Side-chain requirements of a minibinder against a pyridoxamine 5'-phosphate oxidase family protein

A surface built mostly from β-strands poses a mixed chemical problem, because nonpolar side chains lie next to hydroxyls, charges and backbone groups. A binder must cover the former without leaving the latter short of polar partners. Here an 88-residue helical minibinder faces such a site on a pyridoxamine 5'-phosphate oxidase family protein from Actinomycetes. All structures and binding outcomes are computed, and none has been measured.

Target sequence: MTGARLTELGRDEALKLLGSVELGRIVFTEHALPAIRPVNHIVDDEDVIIRSHTGAALTSSVDTVVAYEADDIDPRTHTGWSVIITGIARKVTDEAAIARYERALQPWVDRSMDQVLRIHAEFVTGFTLTGGPRG

Starting binder sequence: GSEESEELLEEIREILDALFSDPESVSPEEVRELMRKLQKRGSLPAQALALYIALAVTKPRALSPFLREVMRKRLEDTFELYEREERR

The predicted pose of the binder on its target:
Amino acid sequence: MTGARLTELGRDEALKLLGSVELGRIVFTEHALPAIRPVNHIVDDEDVIIRSHTGAALTSSVDTVVAYEADDIDPRTHTGWSVIITGIARKVTDEAAIARYERALQPWVDRSMDQVLRIHAEFVTGFTLTGGPRG
Amino acid sequence: GSEESEELLEEIREILDALFSDPESVSPEEVRELMRKLQKRGSLPAQALALYIALAVTKPRALSPFLREVMRKRLEDTFELYEREERR
Repeated sequence: MTGARLTELGRDEALKLLGSVELGRIVFTEHALPAIRPVNHIVDDEDVIIRSHTGAALTSSVDTVVAYEADDIDPRTHTGWSVIITGIARKVTDEAAIARYERALQPWVDRSMDQVLRIHAEFVTGFTLTGGPRG
Repeated sequence: GSEESEELLEEIREILDALFSDPESVSPEEVRELMRKLQKRGSLPAQALALYIALAVTKPRALSPFLREVMRKRLEDTFELYEREERR
């Protein structure tokens, strides 16, 4: 390897990095099987906010413990970071919050019947890799 | 009981070791059954551990050496937290 250093991130720094990208993936259980879906997100305080299409794709995740992962790793230098948060995914029902989040989130697909989910970051684990061989 | 708890802790340890030394020895069915057991325990560390194991085995891209080490550390830390809660 190239002398890079792996460092654990504190909660605040991990959440800040998670909020610096807009693409991640939600990991949940669907009919007793693991499921992983790419989605767009924002971070609002200590909550991850995502938009999902209606239908069965993310319905199984509502009111269950989920994980949410994002990373930004340069494949040439192998530097960057990886963050997972874990918490319960809840449907957002407040109309004003829904409207605000829908304006902030960019859909992957142009769909009309979206849900907004909130995941409070109960567990946060994050790592950064710095100090690669290039000066 | 505590006998069942210790058996599960040993099973998790064995699966984690296999994931990073001999991943082909870990069948998808073994992972699913472990996830069911952890979900039944219900604690947040148990459920987090199940989800991180699922991510480690089902991620669609091969993990780079860096991401493998990140995932190993993450799984070990989460297992330590689960183990601590089970022994309270």

In the starting model, binder helix 2 lies against target T29, L33 and P34. Helix 3 crosses the strands bearing target V27, V65, A67 and F123, and helix 4 runs over target I73, T125, F127 and L129. All mutations are in the binder. Each variant is built on and compared with the incumbent, the best design up to that point.

The first variant, R32→K + L44→H, is predicted to bind much worse, and no reliable complex emerges. In the incumbent, binder R32 in helix 2 rests on target L33, while binder L44 in helix 3 meets target V65, E122 and F123. A polar imidazole may be a poor substitute for leucine there, but the two mutations cannot be separated.

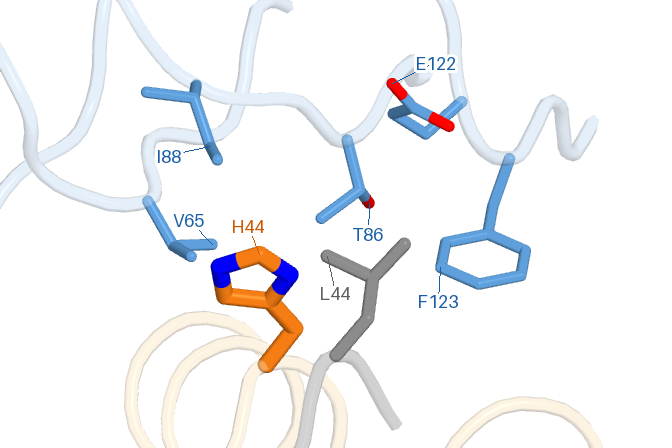
L44→H near target V65, E122 and F123, with the old side chain gray, the new one orange and target residues blue. In every panel, a dashed line is a polar contact in that particular model; the text counts only contacts that most of the models share.

With A48→V, the modelled interface deteriorates sharply and the binder has no dependable placement. The methyl group of binder A48, in helix 3, sits against target T86 and F123. The likely explanation is that this spot has no room for a branched side chain, although valine's weaker preference for helices could also contribute.

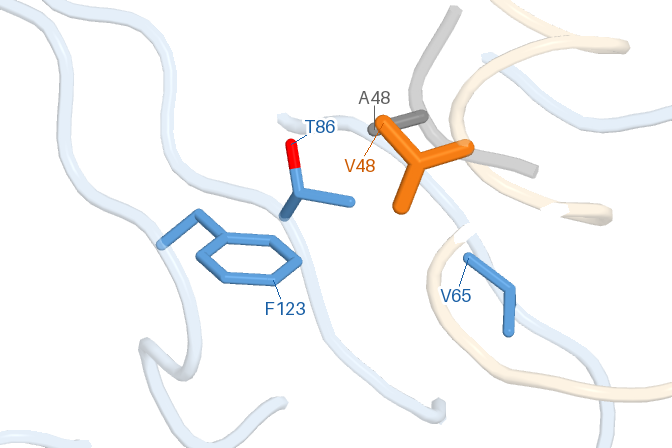
A48→V beside target V65, T86 and F123.

L51→A + K59→R is far inferior by the score, and its docking is uncertain. Binder L51 extends from helix 3 onto target V27, F28, V65, V66 and A67, a nonpolar patch that alanine is probably too short to cover. Binder K59, in a loop, forms a salt bridge with target D71 close to the like-charged target R25. Arginine preserves that charge, so L51→A is the more plausible cause, though it is not tested alone.

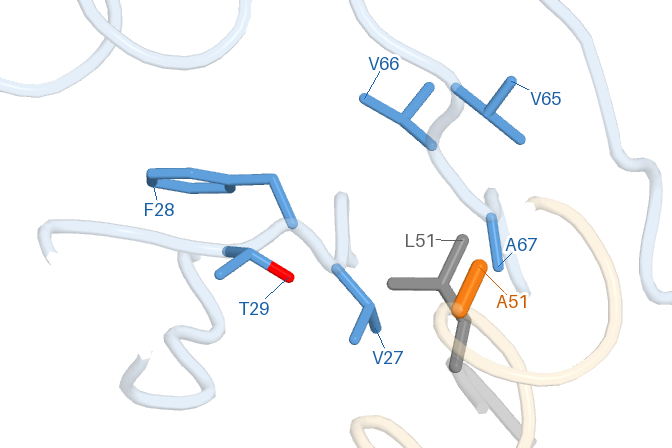
L51→A with target V27, F28, V65, V66 and A67.

A48→V + F66→Y also gives much worse predicted binding, without a credible bound arrangement. Binder F66, in helix 4, lies on target L129 in the incumbent, and tyrosine adds a hydroxyl to its ring. Since A48→V has the same effect by itself, this variant says little about tyrosine.

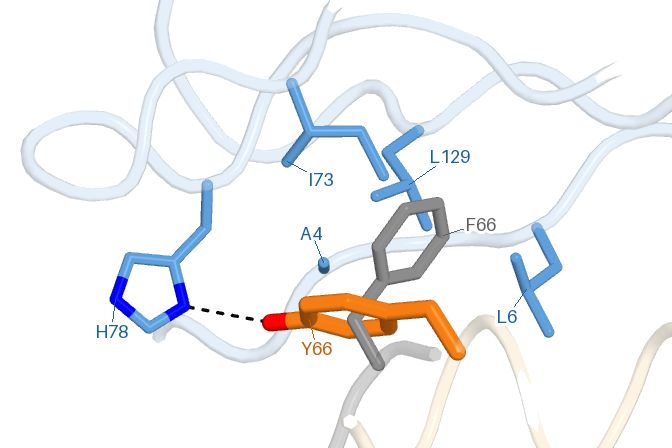
F66→Y near target I73, H78 and L129.

For R36→Q + F66→E, the modelled interface improves greatly. At position 36 in helix 2, arginine and glutamine both only graze target A32. Binder E66 keeps the contact that phenylalanine made with target L129, reaches target I73 and H78, and accepts a hydrogen bond from H78. Binder L67 also gains target D71, while binder Y52 loses target A67. Glutamate seems suited to this mixed edge of the site, offering methylenes to the nonpolar residues and a carboxylate to the histidine. The contacts point toward E66, but the gain belongs to the pair, and both mutations pass into the new incumbent.

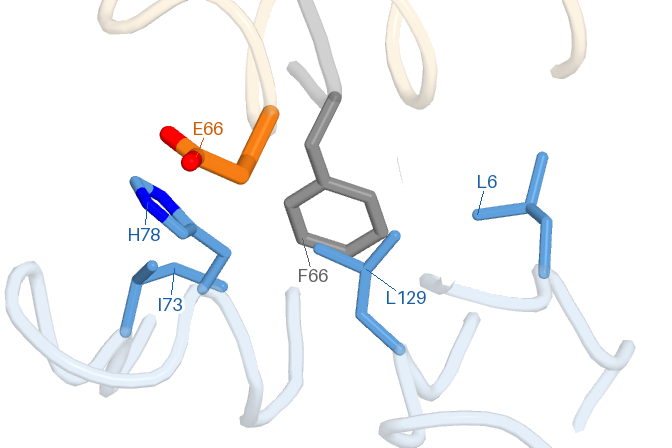
F66→E among target L6, I73, H78 and L129.

R74→F + D77→G is predicted to bind far worse, and the model cannot place it with confidence. From helix 4, binder R74 hydrogen-bonds to the backbone and side chains of target S82 and T125 and lies against target I84 and F127. Phenylalanine cannot supply those bonds. Glycine removes a possible repulsion between binder D77 and target E8, but may also loosen the helix.

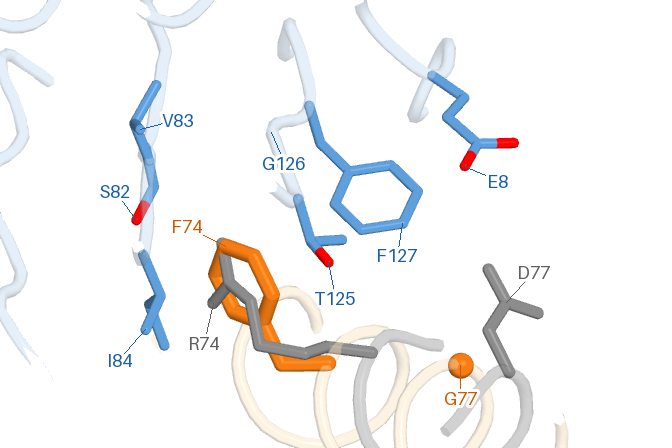
R74→F + D77→G with target E8, S82, I84, T125 and F127.

A large deterioration of the modelled interface follows E69→R + L81→F, again leaving the docking unresolved. Both positions are in helix 4, where binder E69 only brushes target L6 and binder L81 contacts target F123. A charge reversal and a bulkier side chain arrive together, and the contacts do not show which is responsible.

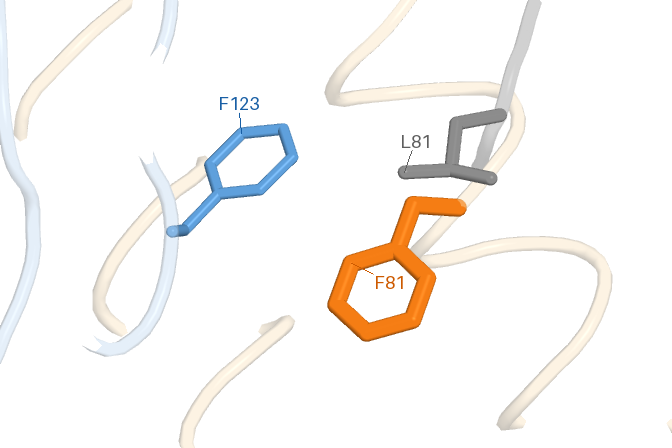
L81→F next to target F123.

R74→F alone is far inferior by the score and yields no trustworthy complex. Binder D77 is intact this time, so replacing the arginine is sufficient for the loss. This supports the inference that its hydrogen bonds to target S82 and T125 help fix helix 4 on the strands.

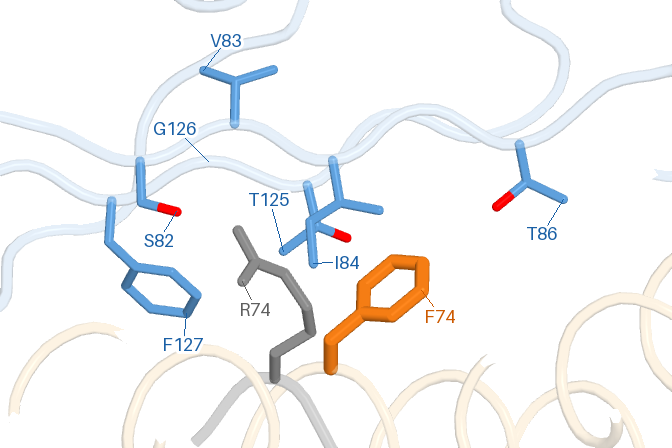
R74→F with target S82, I84, T125 and F127.

M35→Y is predicted to bind better. Binder M35, in helix 2, touches only target P34, whereas tyrosine covers target T29, L33 and P34 and hydrogen-bonds to T29. A broad ring with a polar tip appears to match this combination of nonpolar surface and threonine. Elsewhere, binder Q36 gains a hydrogen bond to the backbone of target A32, and binder Y52 regains target A67. Binder Q39 gives up its hydrogen bond to target T29, and binder A48 its contact with target T86. The variant becomes the incumbent.

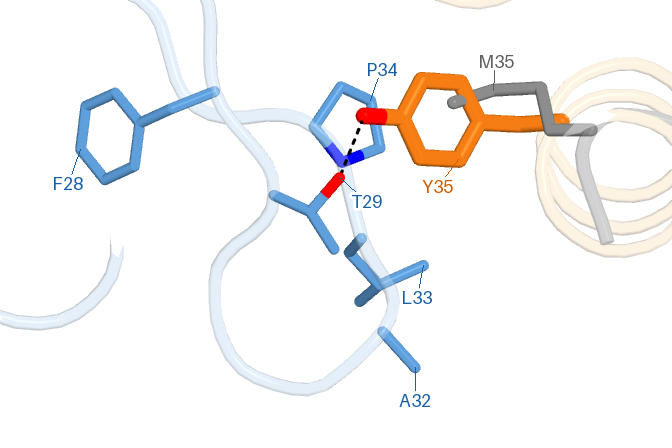
M35→Y beside target T29, L33 and P34.

With R32→A + Q39→E, predicted binding is much worse and the placement is unreliable. Alanine removes the long chain that binder R32 lays on target L33, and glutamate adds a charge at binder position 39, now only marginally in touch with target T29. Both variants that replace R32 do poorly, but each carries a second mutation, so a need for arginine is only suggested.

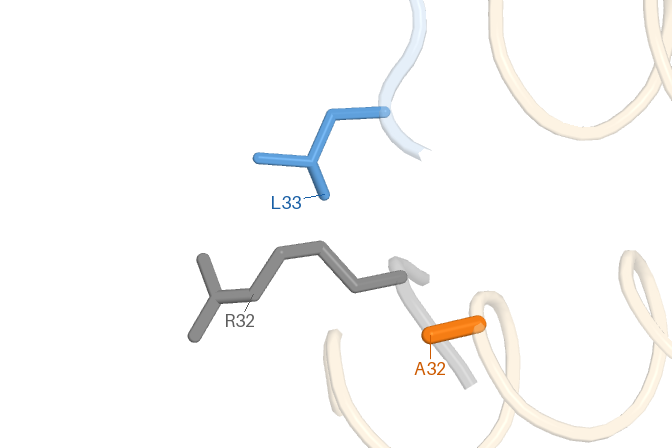
R32→A next to target L33.

L44→M + R74→Q makes the modelled interface deteriorate markedly, although a complex is still obtained. Binder M44 adds target V65, I88 and E122 to the F123 contact that leucine makes in the incumbent. Binder Q74 still lies on target I84, T125 and F127, but of the arginine's hydrogen bonds it retains only that to the S82 backbone. The shorter, neutral amide probably cannot bridge the strands as guanidinium does. That reading agrees with R74→F, though a cost from methionine is not excluded.

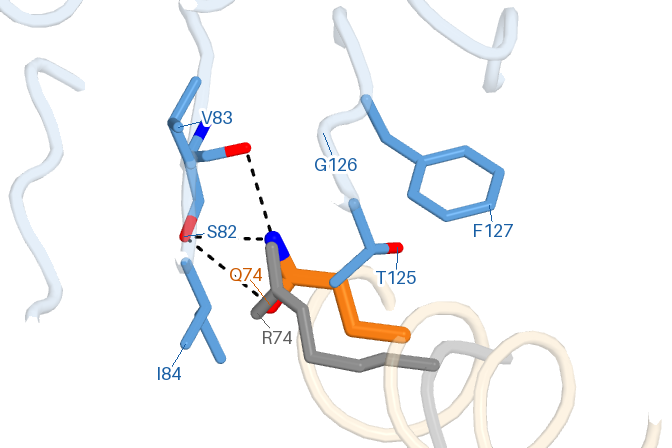
R74→Q with target S82, I84, T125 and F127.

By the score, L51→T + D77→Y is far inferior. Binder T51 keeps target V27 and A67 but no longer reaches F28, V65 or V66. Binder Y77 removes the like-charge pairing with target E8 and lies against E8 and T125. Binder Y52 also shifts, leaving target A67 and trading its hydrogen bond to target T86 for one to T125. As with L51→A, incomplete coverage of the nonpolar patch is a reasonable but unisolated explanation.

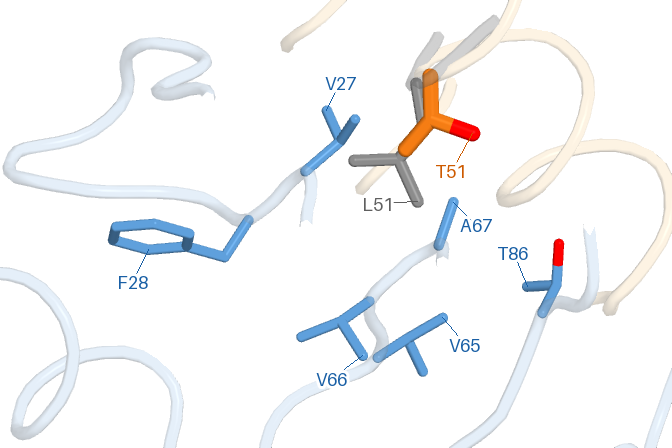
L51→T with target V27, F28, V65, V66 and A67.

R74→F, now made on the incumbent containing Y35, is again predicted to bind much worse. This time the ring can be located, lying across target S82, V83, I84, T125, G126 and F127. It touches more of the target than arginine does, yet forms none of the hydrogen bonds, and binder Y52 loses contact with target T125. Wider nonpolar contact apparently does not compensate for leaving these polar groups without their partner.

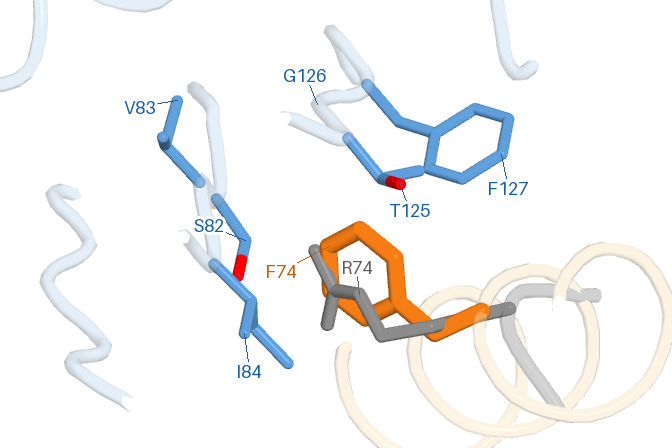
R74→F against target S82, V83, I84, T125, G126 and F127.

The modelled interface deteriorates greatly with L67→F. Binder L67, in helix 4, sits against target D71 and I73, whereas phenylalanine only skims target E69, D71 and S82. Binder Y52 again loses target T125. The rigid ring seems unable to occupy the leucine's place, ending up near polar groups that offer it little.

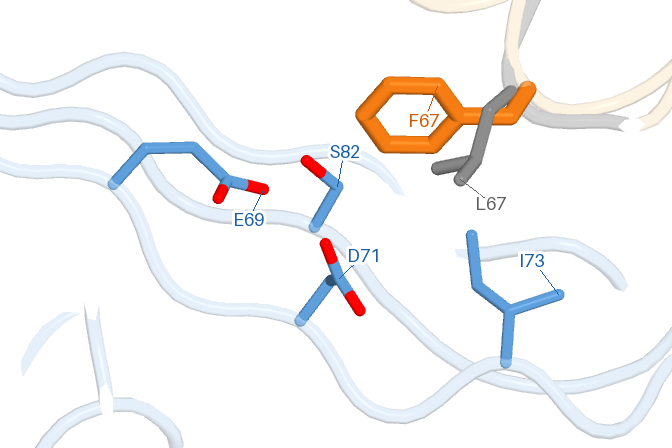
L67→F near target E69, D71, I73 and S82.

Y35→V is far inferior by the score, with no convincing bound structure. Valine lacks both the hydroxyl that bonds to target T29 and the ring that spans target L33 and P34. Methionine supports a complex at this position without that hydrogen bond, so valine's short reach or its β-branching within a helix probably matters as well.

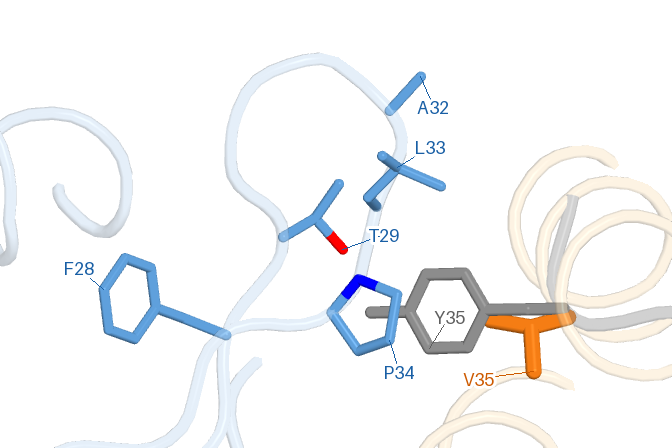
Y35→V, with the variant laid onto the earlier design's pose, near target T29, L33 and P34.

Q39→M + K73→A is predicted to bind better. Binder M39, like the glutamine before it, makes only glancing contact with target T29. In helix 4, binder K73 touches target L6 and F127 in the incumbent, and alanine retains only F127. No new contact explains the improvement, and neither mutation can be credited alone. Both are kept.

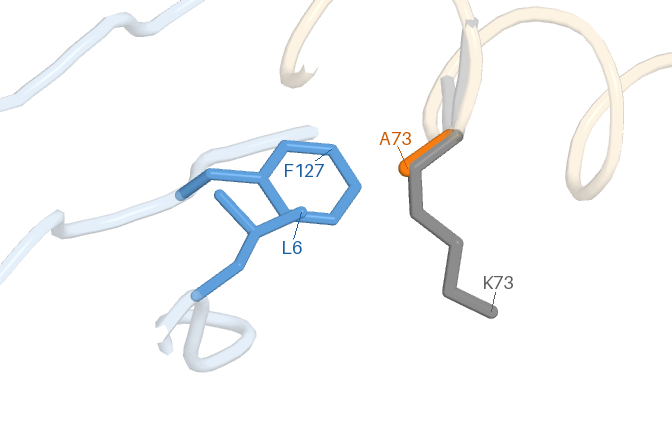
K73→A beside target L6 and F127.

This last incumbent is the best design overall. It carries M35→Y + R36→Q + Q39→M + F66→E + K73→A, has a confidently modelled interface, and is predicted to bind far better than the starting design.

Final binder sequence: GSEESEELLEEIREILDALFSDPESVSPEEVRELYQKLMKRGSLPAQALALYIALAVTKPRALSPELREVMRARLEDTFELYEREERR

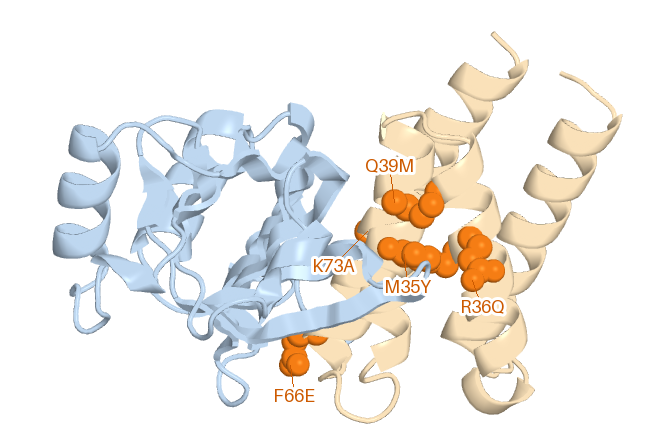
The final complex, with the target pale blue, the binder pale orange and side chains that differ from the start shown as orange spheres.

The predictions favor a binder that combines well-fitted nonpolar side chains with specific hydrogen bonds. Single mutations give the clearest guidance. They favor arginine at binder position 74 for target S82 and T125, tyrosine at 35 for target T29, L33 and P34, a small alanine at 48 against target F123, and leucine at 67 against target D71 and I73. Paired mutations lend less certain support to leucine at 51 over target V27, V65 and A67, and to glutamate at 66 beside target H78. Binder Y52 and L55 also carry part of the interface, but are never varied.

The changes to avoid, on these predictions, are valine at binder position 35 or 48, phenylalanine at 67 or 74, and probably shorter side chains at 51 or 74. Added bulk is favored only where the target appears to have room for it, and added contact is not favored when it displaces the hydrogen bonds of binder R74.